# An antibody Fv against a Campylobacter beta-lactamase

The starting design was an antibody Fv set against a largely helical protein, a Campylobacter beta-lactamase or possibly one domain of it. All structures and binding effects here were predicted by computer, not measured in a laboratory.

Target: MRAVSRGEWANAVQYFTAACYNYNDNEAGSCKELGVIYEYGKGGAGPQRVKKNDALSKQAYAQCCKKSGGLMRECCKKVGK

Starting design: VH: QVQLVQSGGGLVKPGGSLRLSCAASGFTVSDAYMSWIRQAPGKGLEWVSDISARSGTTEYADFVKGRLTISRDNVKNSMYLHMNSLRVEDTAVYYCARFRTDSVVWGQGTLVTVSA VL: EIVMTQSPGTLSLSPGETATLSCRASQMVFSLLIAWYQQRRGQAPRLLIYGGSKRATDTPDRFRGSGSGTDFILTISRLEPEDFAVYYCQYDLTSGFTFGQGTKLEIK

This is the structural model for those sequences.
């Protein structure tokens, strides 16, 4: 789902969370996107706003690093790896 | 029919070793996210280890400290927990489980007792 | 490290009543990663609720999961005799699963 290209940030978070924590694949890109959204916050004051949240960002980046087997260095650096 | 059948538990002295077995039927073990979860007598559930679908990436709880090793054998369609340097606090029922987003299949549990 | 704390430790009720079981995370968590398990005496655990609020297969509709942020609740309406068991909340943490310590629901 490309809710990001339409500015639907709250919808994007739901999609990226489900994809990031899917037990049946090792796709880590959704975890990275989720980490970025919570690191910075998105959507301003609108109804699709996602507030910055460092706790959720760190969790998402940690999952990104794990699912990529350490290969997504930008994710791993975010959690000191 | 999806099923996990466990074996291999028992009584062992501190410092001893055991191998727990978890035989899968109705699915291919390498296609699944598999875990070991333990429960000390009268206590709650505690995650021990998992192995990812396909790639076989393993993770371990901090208390394991290299003493326990998860593995799978795709020919026998089975998962194992190799237990070494066992301690009294490792006494528990050990469950193998297959995790999916919307379902979990559990083995019947295997008791491991570590006692002098 | 994330800790899941359940309350109460023991809840004594009668059939027909409604049980409210709480699970609190030590920090913000993804609600989609909260699950609830039932464990009857002598049995393996059974998944009841996944995704924070979705009922697993064969979970009766009297079981309801809710909550967000750090506070999550399992509500069991119209208690049946088979509902008197131990309940665990669970969070899927990258470094492994984290379970709450359990709430024992016992018959008054």
């Amino acid at each position: 789902m490309r809710a990001v290209s339409r500015g639907e940030w709250a919808n994007a978070v739901q999609y990226f969370t489900a994809a990031c924590y899917n037990y049946n694949d090792n796709e880590a890109g959704s975890c990275k996107e989720l980490g970025v959204i919570y690191e910075y916050g998105k959507g301003g004051a609108g109804p699709q706003r996602v507030k910055k949240n460092d706790a959720l960002s760190k969790q998402a980046y940690a999952q990104c690093c794990k699912k990529s087997g350490g290969l997504m260095r930008e994710c791993c650096k975010k959690v000191g790896k | 029919q999806v099923q996990l059948v466990q074996s291999g538990g028992g009584l062992v002295k501190p410092g001893g070793s055991l191998r727990l077995s978890c035989a899968a039927s109705g699915f291919t073990v390498s296609d699944a996210y598999m875990s070991w979860i333990r429960q000390a007598p009268g206590k709650g559930l505690e995650w021990v280890s998992d192995i990812s679908a396909r790639s076989g990436t393993t993770e371990y709880a901090d208390f394991v400290k290299g003493r326990l090793t998860i593995s799978r054998d795709n020919v026998k369609n089975s998962m194992y927990l190799h237990m070494n340097s066992l301690r009294v606090e490792d006494t528990a029922v050990y469950y193998c489980a297959r995790f999916r987003t919307d379902s979990v299949v559990w083995g019947q549990g295997t008791l491991v007792t570590v006692s002098a | 490290e994330i800790v899941m704390t359940q309350s109460p430790g023991t809840l004594s009720l009668s059939p027909g009543e409604t049980a409210t079981l709480s699970c609190r995370a030590s920090q913000m968590v993804f609600s989609l990663l909260i699950a609830w398990y039932q464990q009857r005496r002598g049995q393996a655990p059974r998944l009841l609720i996944y995704g924070g609020s979705k009922r697993a297969t064969d979970t009766p509709d009297r079981f309801r999961g809710s909550g967000s942020g750090t506070d999550f609740i399992l509500t069991i309406s119209r208690l049946e005799p088979e509902d008197f068991a131990v309940y665990y909340c669970q969070y899927d943490l990258t470094s492994g699963f984290t379970f709450g310590q359990g709430t024992k629901l016992e018959i008054k």

Numbering runs sequentially along each chain; binder residues are marked heavy or light, and unmarked ones are the target's. Light Phe30 lay against a helical patch formed by Thr17, Tyr21, Leu34, Tyr38 and Leu56, while light Tyr91 hydrogen-bonded to Gln59. Heavy Tyr33, heavy Phe99 and light Phe97 gathered around Tyr23, in a target loop. This design served as the first lead.

## The helical patch and the rim around Lys66

The first design combined heavy Glu59Val, at a residue resting on Lys66, with light Phe30Trp in the helical patch. It was predicted to bind far worse. No reliable pose emerged, so no structural explanation could be offered.

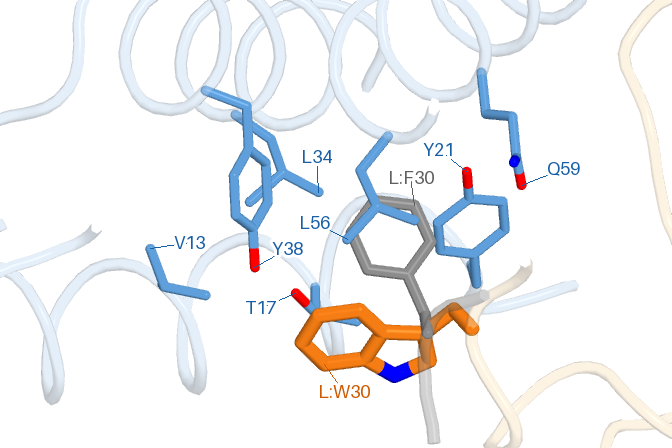
Light Phe30Trp near Tyr21, Leu34 and Tyr38, with the old side chain gray, the new one orange and target residues blue. Dashes in these pictures mark polar contacts in a single prediction; a bond that most other predictions lack is treated as absent in the text.

Next came light Asp92Arg and light Ser95Gly. The aspartate had hydrogen-bonded to Tyr23, and the serine had no lasting contact. Predicted affinity increased, and this became the current lead. The arginine only grazed Tyr23 and the glycine Lys66, while some hydrogen bonds disappeared, so the contacts did not explain the gain.

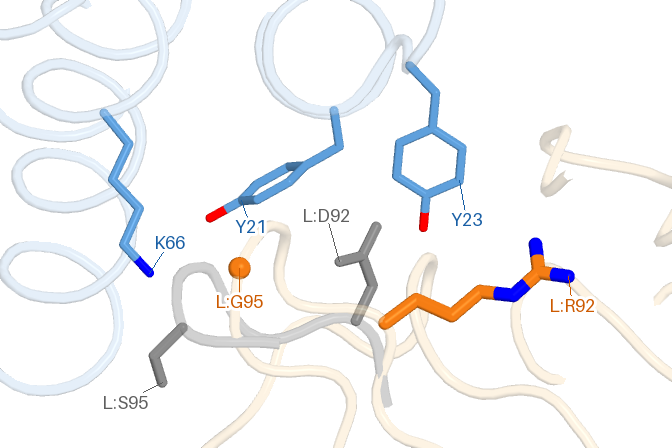
Light Asp92Arg and Ser95Gly with Tyr21, Tyr23 and Lys66.

Heavy Arg54Pro, at a residue bonded to the Asn24 backbone, was then paired with light Phe30Trp in the helical patch. The pair was expected to hurt badly. Proline rested on Asp25, and tryptophan added Gln59 and Ala60 to the patch contacts, but light Leu32 lost Ala18. The larger ring may have displaced its neighbors.

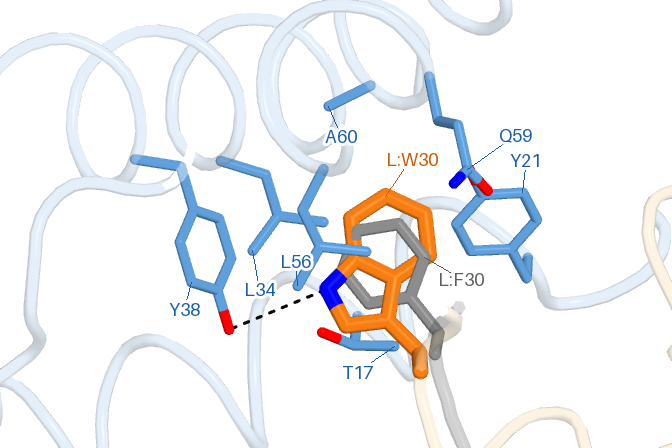
Light Phe30Trp among Thr17, Tyr21, Tyr38, Gln59 and Ala60.

Heavy Ser55Arg and light Thr94Pro changed a serine that brushed Asn26 and a threonine bonded to Gln63 and Lys66. They were predicted to stabilize the complex, and both entered the current lead. Arginine formed a salt bridge with Asp25 and bonded to the Lys67 backbone; proline met Tyr21 and kept the backbone bond to Lys66. Longer reach, a stiffer loop or both may have helped.

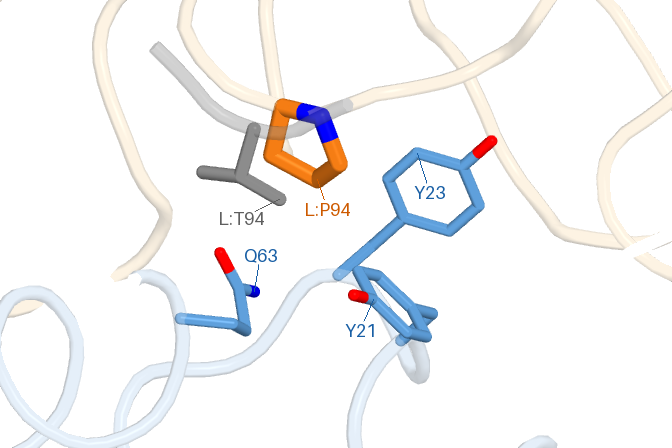
Light Thr94Pro with Tyr21, Tyr23 and Gln63.

## Around Tyr23 and Gln59

Heavy Tyr33Val and light Tyr91Arg replaced tyrosines that touched Tyr23 and Gln59, respectively. The design was far inferior by the score. Valine still reached Tyr23, but arginine found no steady partner, and light Pro94 lost its bond to Lys66. Giving up Gln59 was a plausible cause.

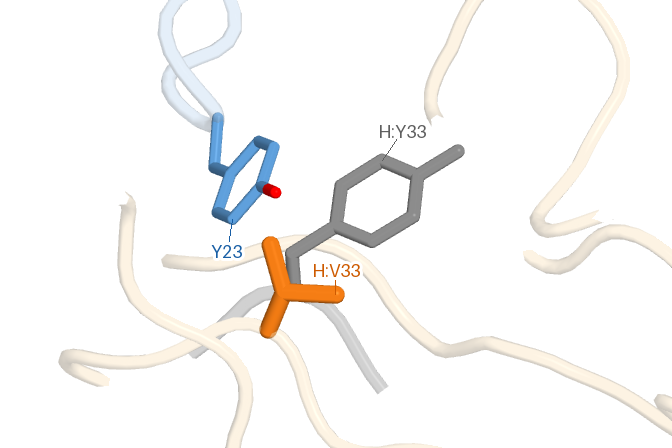
Heavy Tyr33Val beside Tyr23.

Light Arg92Ile and light Phe97Leu altered a residue that skimmed Tyr23 and another that packed against it. Predicted affinity fell sharply. Isoleucine gained Tyr21 and Tyr23, whereas leucine scarcely reached Tyr23 and light Met28 left Leu56. The added hydrophobic contact apparently did not make up for the losses.

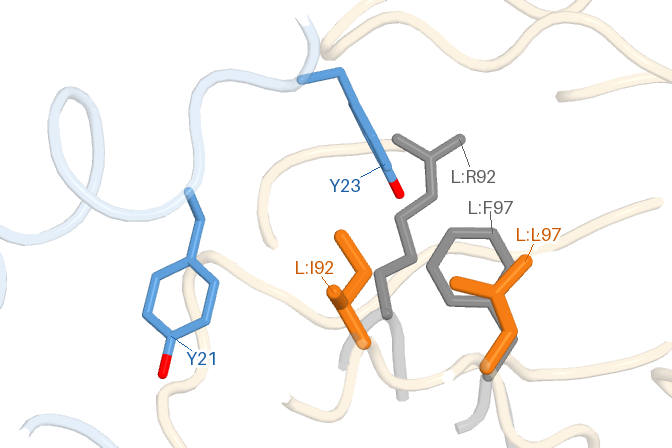
Light Arg92Ile and Phe97Leu with Tyr21 and Tyr23.

Light Leu32Met, at a residue lying on Thr17 and Ala18, came with light Tyr91Phe, at the partner of Gln59. This design was predicted to bind much worse. Methionine extended to Gln14, but phenylalanine, lacking a hydroxyl, lost the hydrogen bond and most of its packing on Gln59. That suggested the hydroxyl helped seat the ring.

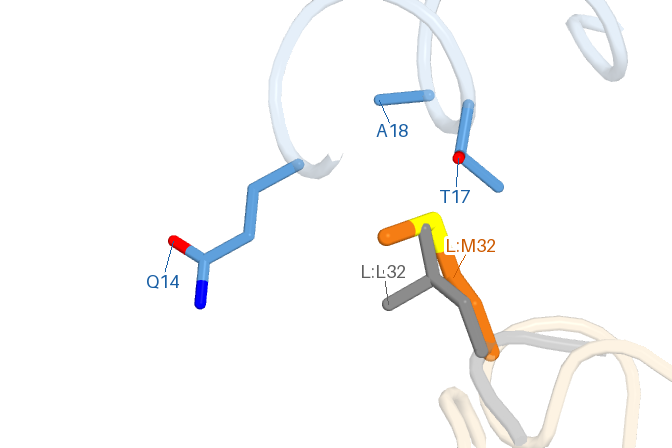
Light Leu32Met with Gln14, Thr17 and Ala18.

Heavy Tyr33Trp and heavy Glu59Gln changed a ring against Tyr23 and an acid just within reach of Lys66. They were expected to hurt. Both contacts persisted, although heavy Arg54 lost its bond to Asn24. Extra bulk or the missing charge near the lysine might have been responsible.

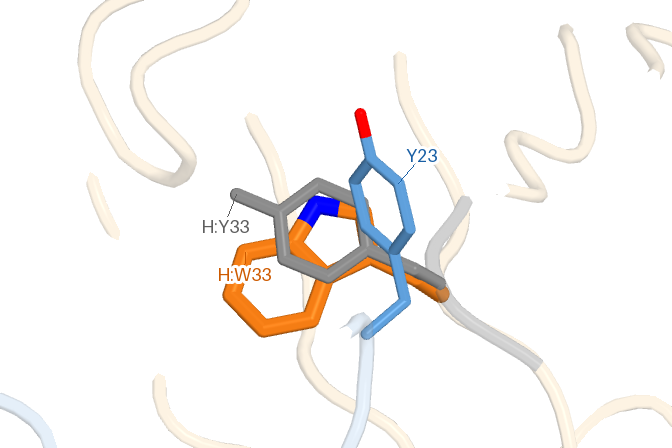
Heavy Tyr33Trp beside Tyr23.

Heavy Thr101Ser, at the fringe of Tyr23, accompanied light Pro94Thr, where proline touched Tyr21 and bonded through its backbone to Lys66. The pair was predicted to destabilize the complex. Serine remained marginal, and threonine regained the Gln63 bond while trading Tyr21 for Tyr23. Proline's rigidity may have been worth more than that bond.

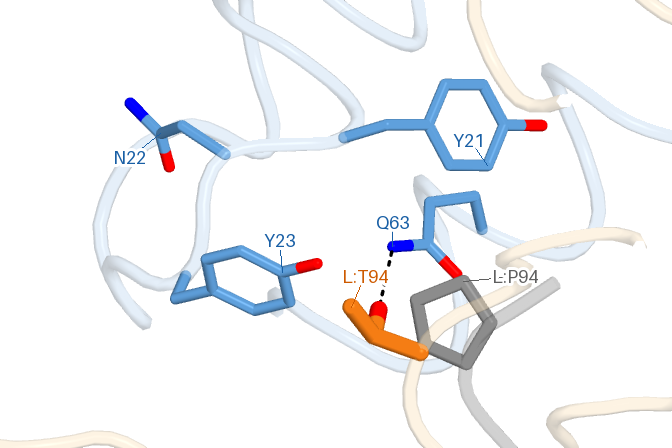
Light Pro94Thr with Tyr21, Tyr23 and Gln63.

## The Asp25 loop and the CDR-L1 face

Heavy Arg55Lys and light Leu33Tyr replaced the partner of Asp25 and Lys67 and a leucine lying on Tyr21. Predicted affinity decreased. Lysine stayed on Asp25 but lost the salt bridge and the Lys67 bond. Tyrosine bonded to the backbone of Thr17 and Tyr21, yet light Phe30 lost Tyr21, perhaps through crowding.

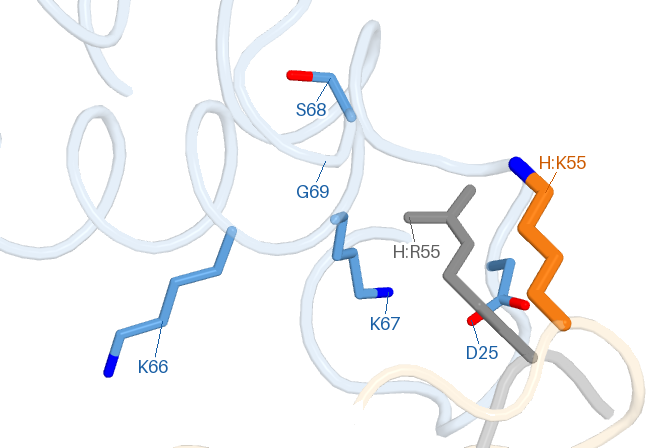
Heavy Arg55Lys with Asp25, Lys67 and Ser68.

Light Phe30Ile and light Leu32Glu changed the ring spanning the helical patch and its neighbor on Thr17 and Ala18. The design was predicted to bind far worse. Isoleucine retained only Tyr21, and glutamate made no lasting contact. A smaller side chain and a charge probably left this largely nonpolar surface poorly covered.

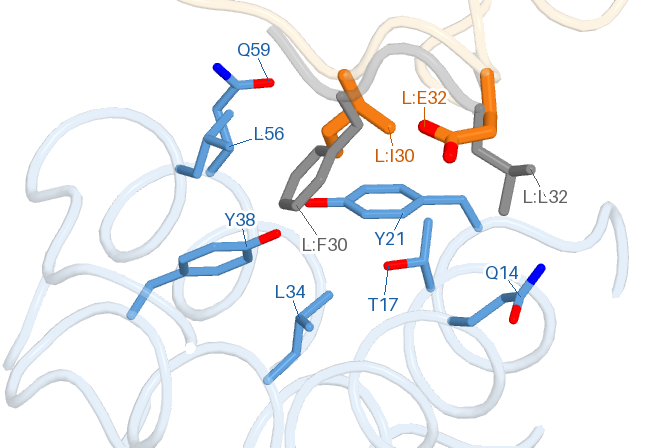
Light Phe30Ile and Leu32Glu with Thr17, Tyr21, Tyr38 and Leu56.

Heavy Arg55Glu reversed the charge facing Asp25, while light Phe97Gly removed a ring from Tyr23. Predicted affinity was essentially unchanged, and the current lead stayed. Glutamate settled on Asn26, glycine had no steady contact, and light Arg92 closed on Tyr23, possibly compensating. Neither the salt bridge nor that ring appeared indispensable.

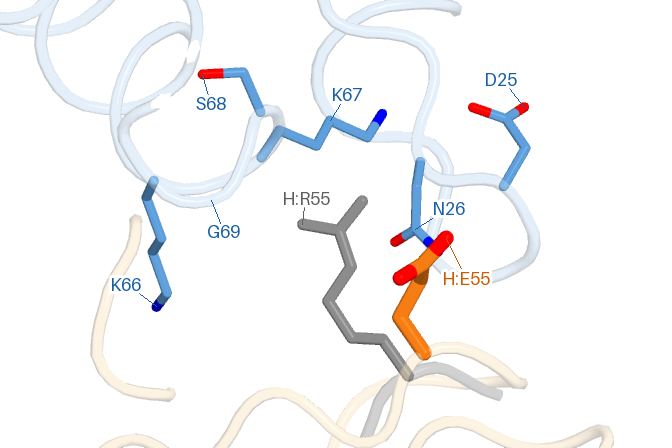
Heavy Arg55Glu with Asp25, Asn26 and Lys67.

Heavy Arg55Leu and heavy Thr101Met again changed the partner of Asp25 and Lys67, along with the threonine at the edge of Tyr23. They were predicted to destabilize the complex severely. Leucine lay on Asp25 without polar bonds, and methionine gained nothing. A nonpolar group against an acid may have been costly, though methionine's share was unknown.

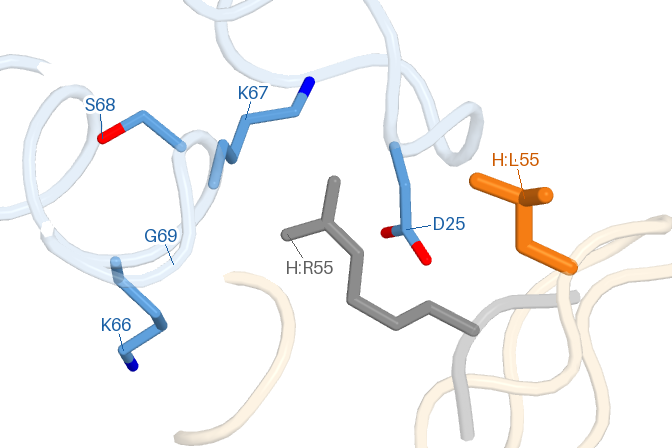
Heavy Arg55Leu with Asp25, Lys67 and Ser68.

Light Phe30Leu, in the helical patch, was joined by light Gly95Phe, where glycine hardly reached Lys66. The design was inferior by the score. The new phenylalanine packed on Lys66, but leucine held only Tyr21 and Leu56, and light Met28 lost Leu56 and Gln59. Reduced coverage of the patch again seemed the likely cost.

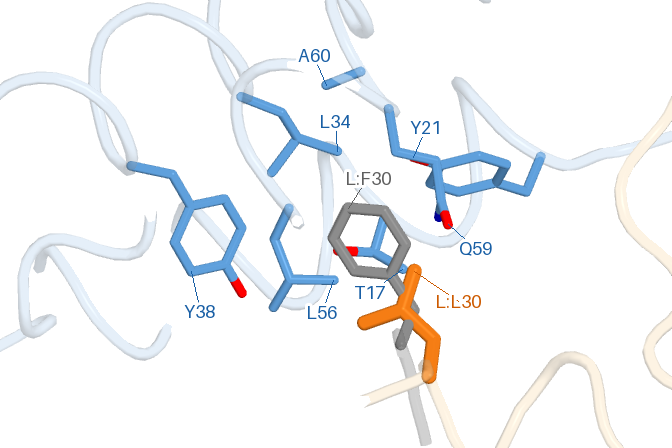
Light Phe30Leu with Tyr21, Leu34, Tyr38 and Leu56.

## Asn24, Lys66 and the CDR-L3 loop

Heavy Arg100Glu and light Leu93Thr replaced an arginine that grazed Tyr23 and a leucine against Tyr21. They were expected to help, and this design became the current lead. Glutamate hydrogen-bonded to Asn24, and heavy Tyr33 gained a bond to Lys66, while threonine made no steady contact. The new polar bonds probably outweighed the lost packing.

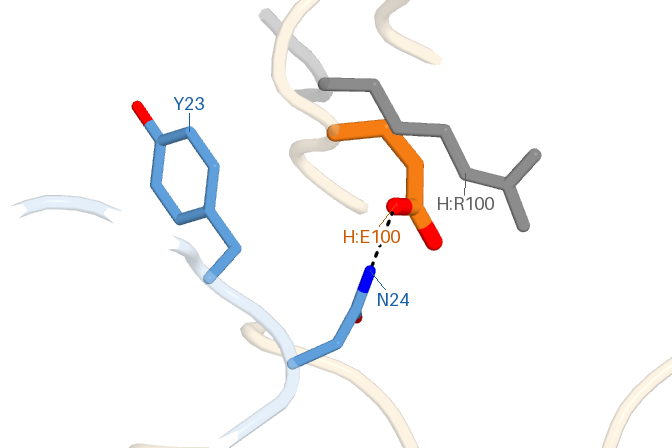
Heavy Arg100Glu with Tyr23 and Asn24.

Heavy Asp50Gly and light Arg92Gly followed. In the current lead, the aspartate formed a salt bridge with Lys66, and the arginine lay on Tyr21 and Tyr23, bonding to the Tyr21 backbone. Predicted affinity dropped steeply. The glycines kept almost none of this, and heavy Tyr33 also released Lys66. Either missing side chain could have accounted for the fall.

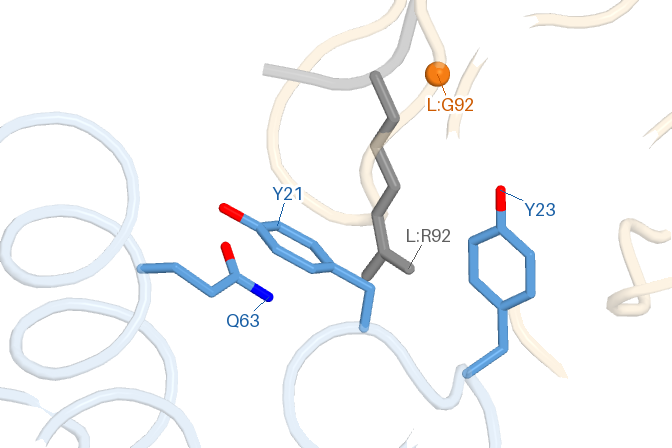
Light Arg92Gly with Tyr21, Tyr23 and Gln63.

Heavy Arg54Met and heavy Arg55Asp replaced arginines bonded to the backbones of Asn24 and Lys67, respectively. The design was predicted to bind about as well, and the current lead was retained. Methionine only brushed Asn24 and Asn26, and aspartate Asn26, suggesting that these arginines contributed less than their contacts implied.

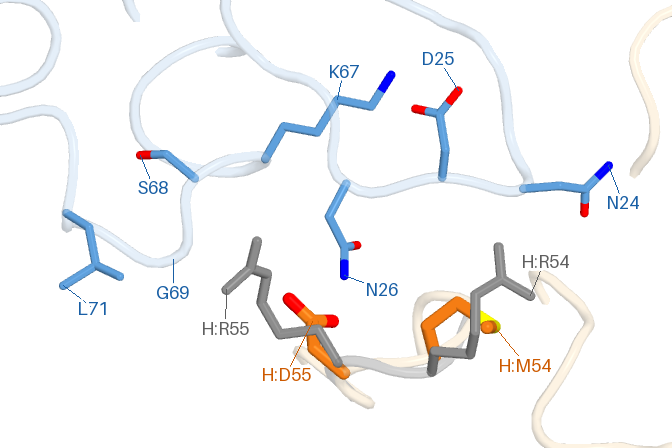
Heavy Arg55Asp and Arg54Met with Asn24, Asp25, Asn26 and Lys67.

Light Arg92Met and light Phe97Trp changed the arginine on Tyr21 and Tyr23 and the ring beside Tyr23. The pair was expected to hurt greatly. Both new residues packed on Tyr23, but the Tyr21 bond vanished, and light Tyr91 and light Pro94 lost their packing on Gln59. Methionine could not supply arginine's hydrogen bond, and tryptophan may have crowded the loop.

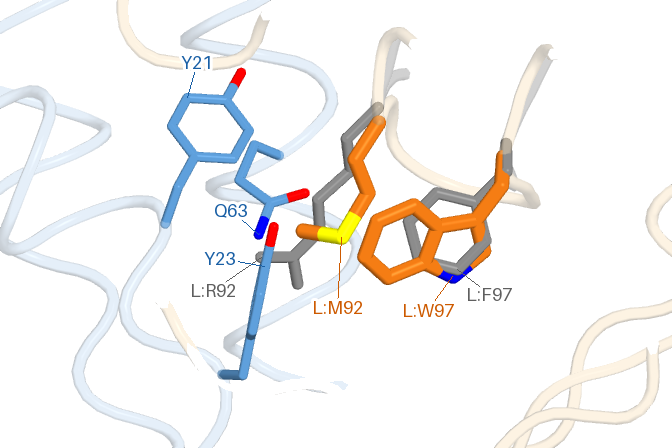
Light Arg92Met and Phe97Trp with Tyr21, Tyr23 and Gln63.

## The whole interface

The best design carried heavy Ser55Arg and Arg100Glu with light Asp92Arg, Leu93Thr, Thr94Pro and Ser95Gly. It was predicted to bind far better than the start, with a confidently modelled interface.

Final design: VH: QVQLVQSGGGLVKPGGSLRLSCAASGFTVSDAYMSWIRQAPGKGLEWVSDISARRGTTEYADFVKGRLTISRDNVKNSMYLHMNSLRVEDTAVYYCARFETDSVVWGQGTLVTVSA VL: EIVMTQSPGTLSLSPGETATLSCRASQMVFSLLIAWYQQRRGQAPRLLIYGGSKRATDTPDRFRGSGSGTDFILTISRLEPEDFAVYYCQYRTPGGFTFGQGTKLEIK

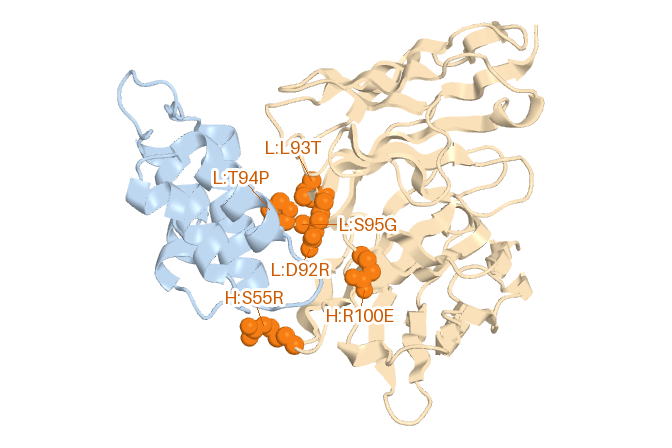
The final complex, with the target pale blue, the binder pale orange and side chains that differ from the start as orange spheres.

Because replacements came in pairs, every preference at a single position remained an inference. The predictions favored phenylalanine at light 30 across the helical patch, flanked by leucines at light 32 and 33, and a tyrosine at light 91 to hydrogen-bond with Gln59. They also favored arginine at light 92 against Tyr21 and Tyr23, and proline at light 94. On the heavy chain, they favored tyrosine at 33 between Tyr23 and Lys66, aspartate at 50 facing Lys66, and glutamate at 100 reaching Asn24.

Heavy 54 and 55 looked more tolerant, with either arginine or an acid acceptable at 55, and light 97 could lose its ring in one pairing. The predictions argued against enlarging or shrinking light Phe30, stripping the hydroxyl from light Tyr91, placing a charge at light 32, or putting nonpolar residues at light 92 or heavy 55. Overall, they favored a well-fitted aromatic center with polar partners for Gln59, Lys66 and Asn24 over simply adding bulk.